The binder covered a largely hydrophobic surface of a bacterial chitooligosaccharide deacetylase, formed by helices near the two ends of the target chain, and reached into a more polar region of loops beside it. All structures were computed, and every outcome was a prediction drawn from a modelled interface rather than a measurement.

Target sequence: MNRRKTAIFKAGLDALHFCRAHLALAPFTAGSGVIFTLHHVLPGSPADFAPNRILAITPEFLEATVLAIRAAGLDIVSLDEARRRLLQGDDRRFACLTFDDGYRDNLVYAWPVLRRLEAPFCIYVTTCLPDHTAEPWWLILERVIAGTDRLSEPMGRGSAPLDCGNLDQKYAVYEIVYWWLRRRSEPERRAVARGLAARHGLDVRAMVAELALSWQELAELAADPLVTIGAHTVDHPMLGALPEAEAEYQMAESRRRIAERIGIRPQHFAYPYGDPASAGPREFALAARLGFATAVTTRPGVVFPDHRAHLSALPRVSLNGDYQSRKYLDLYLTGAPFALWRGFRRVDAA

Starting minibinder, 86 residues: NDDDLKVDIKPKKSKDTLTFTNFIEYDGKEYEQEFVFEKKLFAKAFGIDLDDDDGEDKLFDIAYLFSLIGAIFYVVLFDGEYNSRQ

This is the structural model for those sequences.
């Protein structure tokens, strides 16, 4: 995370909260409900260099989130119940807790909290993770930068090395290389990440074996009626950058592997990365044609009644690890920050 | 410094709307954003009587503030600093 952008955004949120403007706007901006995006649940504080800490919250903040949602009068429900409320015109506001990828910390740290609080949640599985074949390039990049003072060929063969000997340099290099990689083709991104791991001595298979849920652990989670298992592709690609047949394969094959390995055919899908460059109308049509009951993006926003016509493009609100405060939860639950971001447009399905 | 946030807000008034076009520079990138505020809707939300002599000016000030806050949110949320990394 760019620390200046975090400070600027927090200042905007603080101003909105201090003026109580979110409360004045809430009748117009709160919508039908909120689908939250989560990834990791980890105790303690992050290291000084931890750019992916934005994807992690503490178990304590997860509990605070459940309590804040309920105190605001929203029901925490499954995606199936949220879909039912949207289709049936049920105006009781809802929240959904959804986790991307399928990390073991969801079992170790999230599940005990959510089970005790009787809070439904969804895990969208990227099947290469429980297969233990994943090469999560953003985590590879983070670990490599953390362990070196100078990053070799960081943007492909022949690229100039980048100095990262101090904390500020490490964050700057991570941001430059992260977004450069996001704009590469899938084969090039994979090749660069593998090269970084090899040149800097990172054992990617060992990292994934430690980090990812196994298929057996997913089956244990799925036996709990509070837990919904969704699909998140096989290889976590930018679907919008793939030929249509490859994008369809990634979506359908992940569904097939989950059904084969744990006996559950996922009814819900989440698009990797989830921004407009990664998933657009073609991918929304693919999810619908494949018969997913809902599909979610990471486009920031709350869910409005009009989303009943856009169940394949539901927006989400990330629980960002740099924003672990009740104040920000209260703002998100009114929808006001996202309405202001979008100029009060309610649906983003284009 | 070149990494500072710069926002240039161009207001436009019409009978029923206030429109703000935001020209934003941050981190070497340029953004353009448009807000359209429906006067009656926002007046109701903030308890402003548009028939008062200063009602339109009060609404303009509130809309301008929200346009500025919106520019801040646009940079962070559009570039994915908050949501984008999975």
């Amino acid at each position: 995370m760019n620390r200046r952008k975090t400070a600027i955004f927090k200042a905007g949120l603080d101003a909105l909260h201090f003026c109580r403007a979110h409360l004045a706007l809430a009748p117009f901006t709160a919508g039908s409900g909120v689908i939250f995006t989560l990834h990791h649940v980890l105790p303690g504080s992050p290291a000084d260099f931890a750019p992916n800490r934005i994807l992690a919250i503490t178990p304590e903040f997860l509990e605070a989130t459940v309590l804040a949602i309920r105190a605001a009068g929203l029901d925490i429900v499954s995606l199936d119940e949220a879909r039912r409320r949207l289709l049936q015109g049920d105006d009781r506001r809802f929240a959904c807790l959804t986790f991307d990828d399928g990390y073991r910390d969801n079992l170790v740290y999230a599940w005990p909290v959510l089970r005790r609080l009787e809070a439904p949640f969804c895990i969208y599985v990227t099947t290469c993770l429980p297969d233990h074949t994943a090469e999560p390039w953003w985590l590879i990049l983070e670990r490599v930068i953390a362990g070196t003072d100078r990053l070799s060929e960081p943007m492909g063969r022949g690229s100039a090395p980048l100095d990262c000997g101090n904390l500020d340099q490490k964050y700057a290099v991570y941001e430059i290389v992260y977004w450069w990689l996001r704009r590469r083709s899938e084969p090039e991104r994979r090749a660069v990440a593998r090269g970084l791991a090899a040149r800097h001595g990172l054992d990617v298979r060992a990292m994934v074996a430690e980090l990812a849920l196994s298929w057996q652990e997913l089956a244990e989670l799925a036996a709990d009626p509070l837990v919904t298992i969704g699909a998140h592709t096989v290889d976590h690609p930018m679907l919008g950058a793939l030929p249509e047949a490859e994008a369809e394969y990634q979506m359908a094959e992940s569904r097939r592997r989950i059904a084969e390995r744990i006996g559950i055919r996922p009814q819900h899908f989440a698009y990797p990365y989830g921004d407009p460059a990664s998933a657009g109308p073609r991918e929304f049509a693919l999810a619908a044609r494949l018969g997913f009951a809902t599909a979610v993006t990471t486009r920031p926003g709350v869910v409005f009644p009009d989303h009943r016509a856009h169940l394949s493009a539901l927006p989400r609100v990330s629980l960002n690890g740099d924003y672990q405060s009740r104040k920000y939860l209260d703002l998100y639950l009114t929808g006001a920050p996202f309405a202001l971001w979008r100029g009060f447009r309610r649906v983003d399905a284009a | 410094n070149d990494d500072d946030l710069k926002v240039d807000i161009k207001p436009k008034k019409s009978k029923d709307t206030l429109t703000f076009t935001n020209f934003i520079e941050y981190d070497g990138k340029e953004y353009e954003q448009e807000f359209v505020f429906e006067k009656k809707l926002f007046a109701k939300a903030f308890g402003i009587d548009l028939d008062d002599d200063d009602g339109e000016d009060k609404l303009f000030d509130i809309a301008y503030l929200f346009s500025l806050i919106g520019a801040i949110f646009y940079v962070v949320l559009f570039d994915g600093e908050y949501n984008s990394r999975q």

## Design 1: F73H and V76K

Together, F73H and V76K scored far below the starting design. Binder Phe73 had rested among target residues including Phe9, Leu16 and Trp341, with binder Val76 against Lys5 and Phe9 of the target. Polar replacements probably suited this surface poorly, but the variant could not be placed reliably, and neither mutation was tested alone.

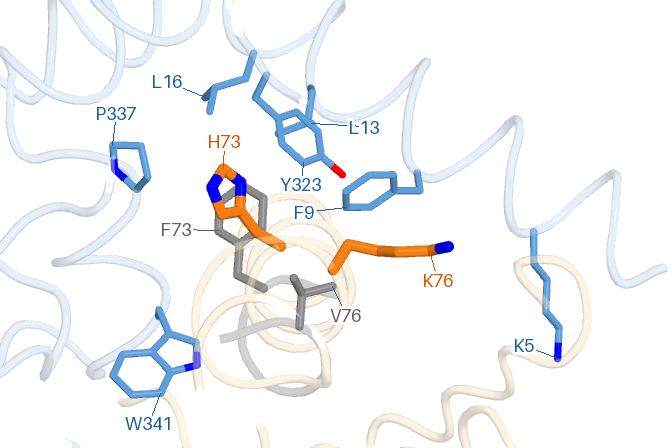
F73H and V76K near target Lys5, Phe9 and Trp341, with old side chains gray, new ones orange and target residues blue. Dashes in these pictures mark polar contacts in a single prediction; the discussion ignores those that don't recur across predictions.

## Design 2: E81M

E81M was predicted to destabilize the complex. Binder Glu81 had touched target Lys5 and hydrogen-bonded to the backbone of target Asn2. Methionine removed a like charge near target Glu175, but losing the polar interaction may have cost more. Its own contacts were uncertain, and the starting sequence remained the working design.

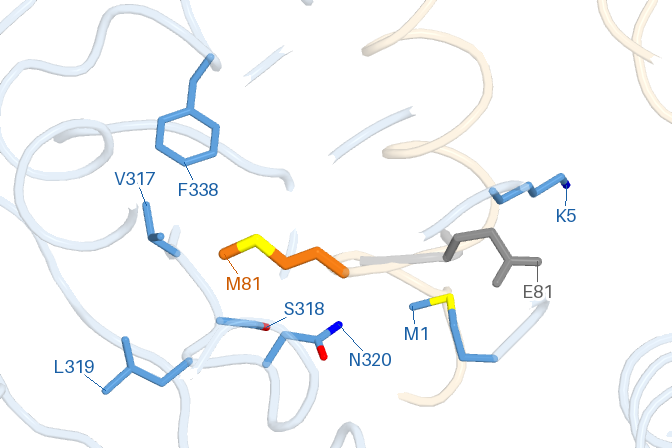
E81M, overlaid on the earlier design's pose, near target Met1, Lys5 and Asn320.

## Design 3: F66L

The modelled interface improved with F66L, which was carried forward. In the binder's second helix, Phe66 had contacted target Ala21, Leu25 and Leu340, whereas leucine kept only Leu340. However, binder Phe46 now reached target Ala21 and binder Ile69 reached target Ala15, suggesting that a smaller side chain let its neighbours settle closer.

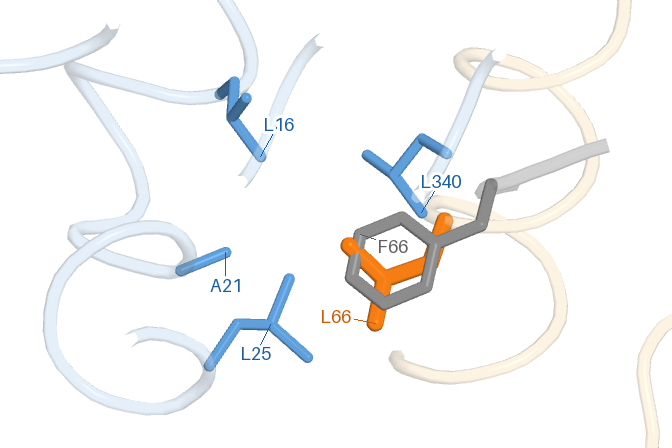
F66L beside target Ala21, Leu25 and Leu340.

## Design 4: L77F

L77F left predicted affinity about the same and was not kept. Phenylalanine preserved leucine's contacts with target Phe9 and Trp341 and added Pro300 and Phe338. This second-helix site apparently had room for a ring without needing one.

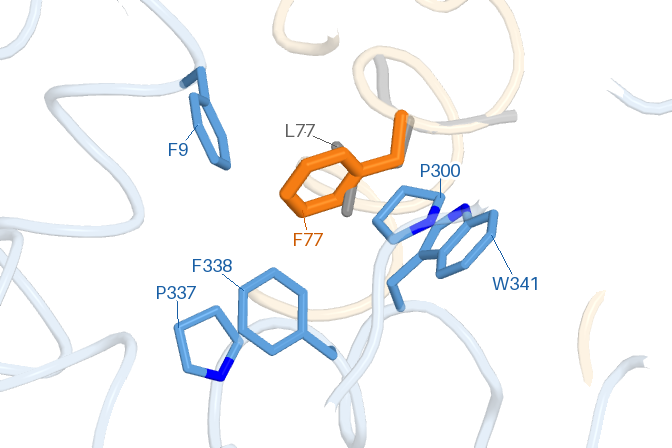
L77F among target Phe9, Pro300, Phe338 and Trp341.

## Design 5: F73V

Predicted affinity decreased sharply with F73V. The binder's phenylalanine had spanned target Phe9, Gly12, Leu13, Pro337, Leu340 and Trp341, while valine reached only Phe9. Although hydrophobic, valine was probably too short to bridge the helices from the two ends of the target.

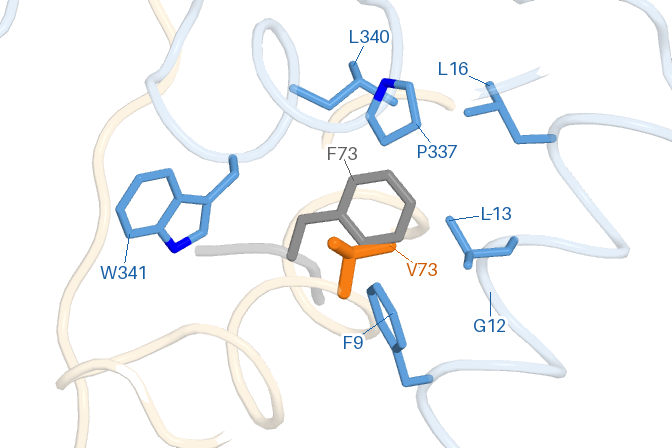
F73V among target Phe9, Gly12, Leu340 and Trp341.

## Design 6: F35L

F35L was predicted to stabilize the complex and entered the working design. On the binder's third strand, leucine retained the ring's contacts with target Leu340 and Gly343 but gave up Phe344. Binder Leu77 also gained target Pro300, so the benefit may have come from a small adjustment in overall fit.

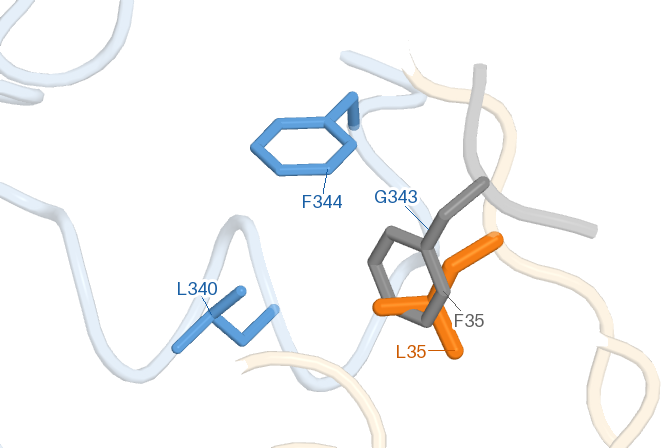
F35L beside target Leu340, Gly343 and Phe344.

## Design 7: S84W

S84W scored level with the working design and was set aside. Ser84, in the binder's third helix, had only grazed the target. Tryptophan lay against target Asp275, Pro276 and Thr298, and its backbone hydrogen-bonded to target Arg182. Binder Gln86 lost a hydrogen bond to target Tyr178, possibly offsetting these gains.

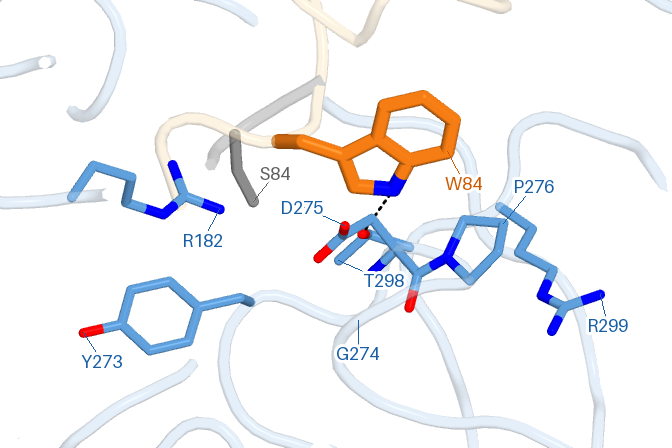
S84W near target Arg182, Asp275, Pro276 and Thr298, with the old binder overlaid on the new pose.

## Design 8: F78W

With F78W, the modelled interface was no better or worse, so phenylalanine stayed. Binder Phe78 had only brushed target Trp341. Tryptophan made fuller contact, and binder Glu81 gained a salt bridge to target Lys5, without evident benefit.

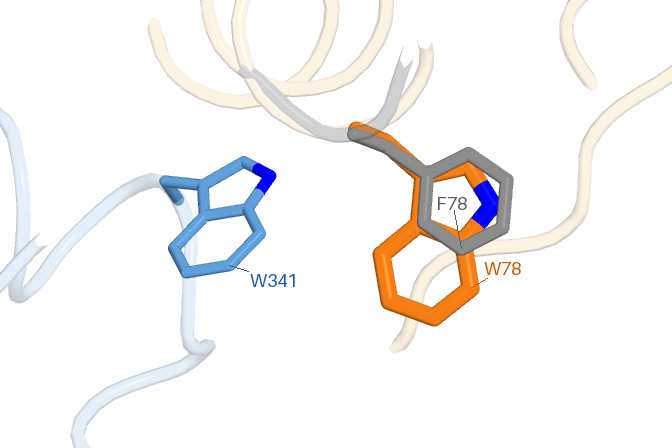
F78W beside target Trp341.

## Design 9: N1S and F78E

The pair N1S and F78E scored far above the working design, and both were carried forward. Binder Glu78 replaced a glancing contact with a hydrogen bond to target Trp341, whose ring NH can donate to a carboxylate. Binder Ser1 merely skimmed target Arg4, where asparagine had made no steady contact. The hydrogen bond was a plausible cause, but contacts also shifted around binder Glu81 and Tyr82, and neither mutation was isolated.

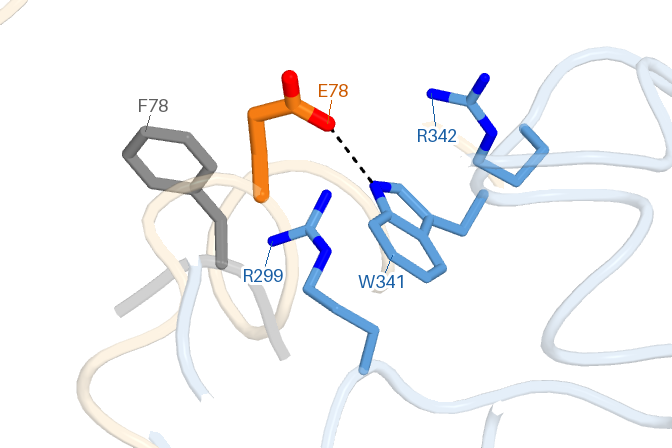
F78E near target Arg299, Trp341 and Arg342.

## Design 10: L77K

The modelled interface deteriorated greatly with L77K. Leucine had touched target Phe9, Pro300 and Trp341, but lysine kept only Trp341, and binder Gln33 and Tyr74 each lost a contact with that residue. A charge was probably costly at a site that had accommodated both leucine and phenylalanine.

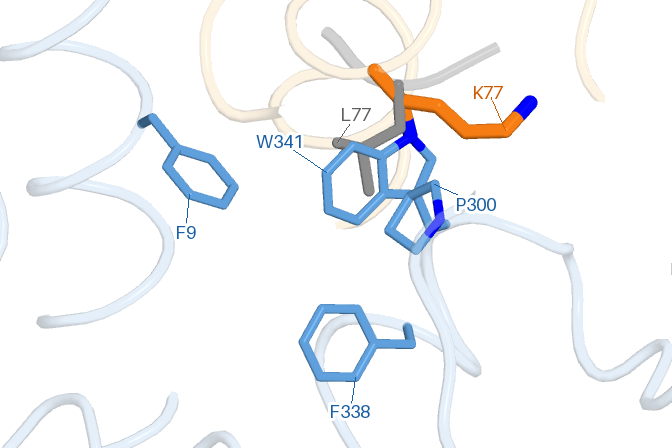
L77K among target Phe9, Pro300 and Trp341.

## Design 11: F42L

F42L made little difference to predicted affinity and was not retained. Phe42, in the binder's first helix, had lain against target Leu25, Phe28 and Phe344, whereas leucine scarcely reached Leu25. New contacts from binder Leu66 and Ile69 to target Leu25 and Leu16, respectively, may have compensated.

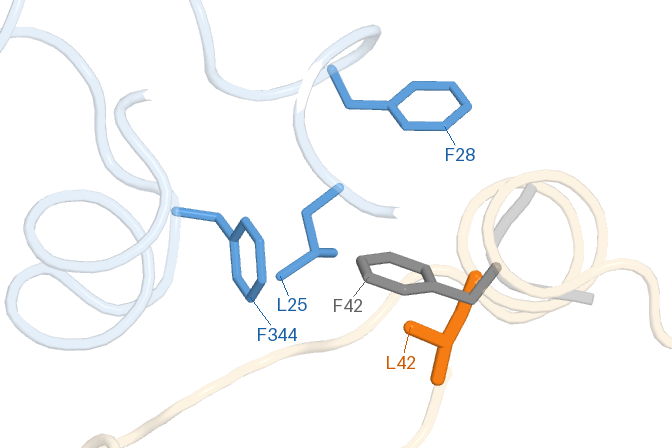
F42L near target Leu25, Phe28 and Phe344.

## Design 12: F73Q

F73Q scored below the working design. Glutamine still met target Phe9 and Gly12 but lost Leu13, Leu16, Pro337, Leu340 and Trp341. As with valine, the likely cause was a failure to fill the hydrophobic space that phenylalanine had occupied.

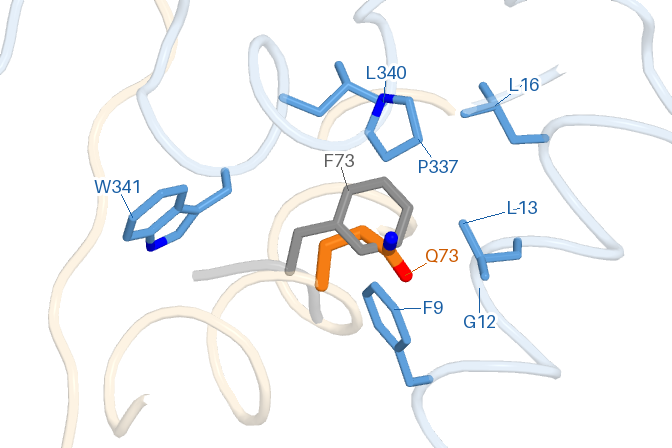
F73Q among target Phe9, Gly12, Leu16 and Trp341.

## Design 13: F46M

Predicted stability held steady with F46M, which was not adopted. Binder Phe46 had covered target Ala21, Ala24 and Leu25, while methionine only grazed the alanines. Binder Leu66 picked up target Ala21, but binder Phe42 lost target Phe28 and Phe344. The contacts did not explain this tolerance.

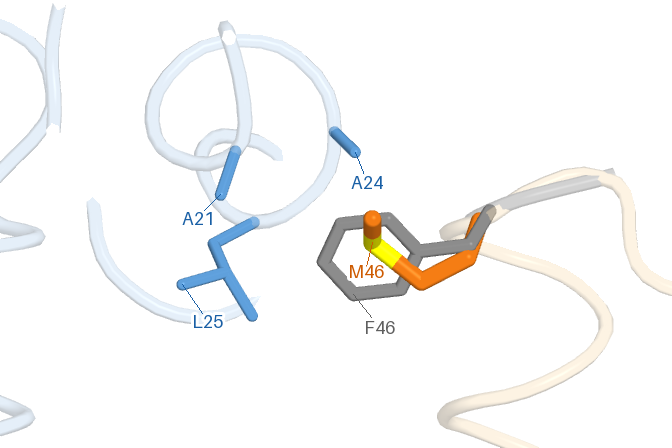
F46M beside target Ala21, Ala24 and Leu25.

## Design 14: S84Y

S84Y scored about the same as the working design, and serine was kept. By now binder Ser84 hydrogen-bonded to target Arg182 and touched Tyr273 and Asp275. Tyrosine bonded to that arginine through its backbone and spread over target loops around Pro276 and Thr298. Like tryptophan, it covered more surface to no predicted advantage.

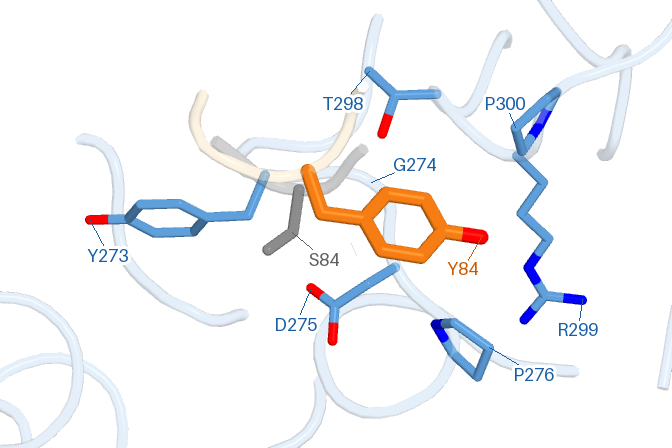
S84Y near target Asp275, Pro276, Thr298 and Pro300.

## Design 15: V75D

V75D decreased predicted affinity. Binder Val75 had lightly touched target Lys5 and Ile8, and aspartate formed a salt bridge with that lysine. Neighbouring binder Val76, however, lost contact with both target residues, suggesting that the charge pair did not repay the lost packing.

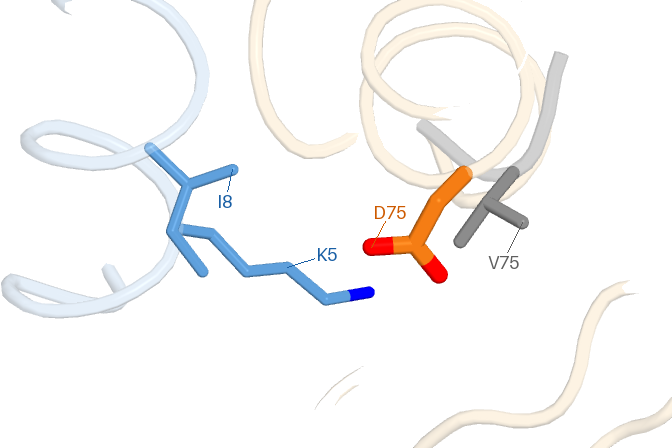
V75D beside target Lys5 and Ile8.

## Design 16: V36I and L66M

Combining V36I and L66M left predicted stability essentially unchanged, and neither was kept. Binder position 36 only skimmed target Gly343 and Phe344 with either side chain. Methionine at binder position 66 added target Leu16 and Ala21 to leucine's contact with Leu340, so a flexible hydrophobic chain seemed acceptable, at least in this pairing.

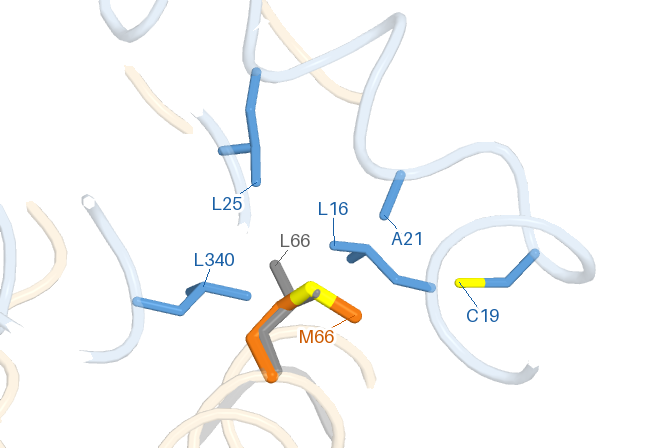
L66M near target Leu16, Ala21 and Leu340.

## Design 17: L35M and E78P

L35M with E78P was predicted to destabilize the complex severely. Binder Met35 kept target Leu340 but exchanged Gly343 for Phe344, and binder Pro78 touched target Trp341 without glutamate's hydrogen bond. Proline may also have strained the second helix, although the effects of the two mutations could not be separated.

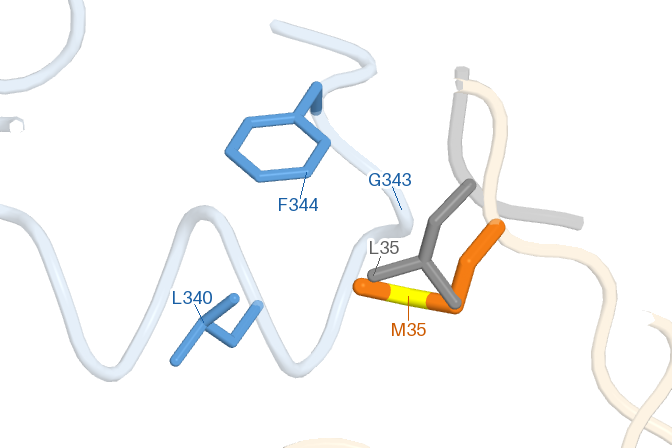
L35M beside target Leu340, Gly343 and Phe344.

## What the predictions favoured

Design 9 was the best overall. It carried N1S, F35L, F66L and F78E and scored far above the start, with a confidently modelled interface.

Final sequence: SDDDLKVDIKPKKSKDTLTFTNFIEYDGKEYEQELVFEKKLFAKAFGIDLDDDDGEDKLFDIAYLLSLIGAIFYVVLEDGEYNSRQ

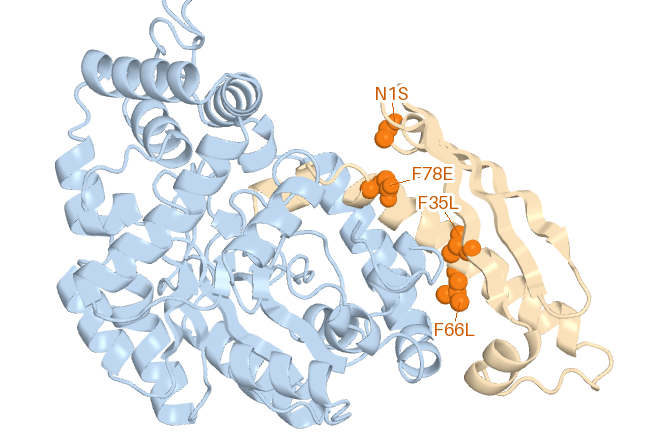
The final complex, with the target pale blue, the binder pale orange and side chains that differ from the start as orange spheres.

The predictions favoured a binder whose second helix presented a hydrophobic face to the target around Phe9, Leu340 and Trp341. Binder position 73 did best with phenylalanine, and position 77 with leucine or phenylalanine. On the flanks, leucine was preferred to phenylalanine at binder positions 35 and 66. Glutamate at binder position 78, hydrogen-bonded to target Trp341, was favoured in combination with serine at position 1, and glutamate was preferred to methionine at 81.

Binder positions 42 and 46 tolerated the nonaromatic hydrophobic residues tried, while larger rings at 78 and 84 brought no gain. The changes to avoid were a small or polar residue at 73, lysine at 77, aspartate at 75 and, less certainly because they came in pairs, lysine at 76 and proline at 78.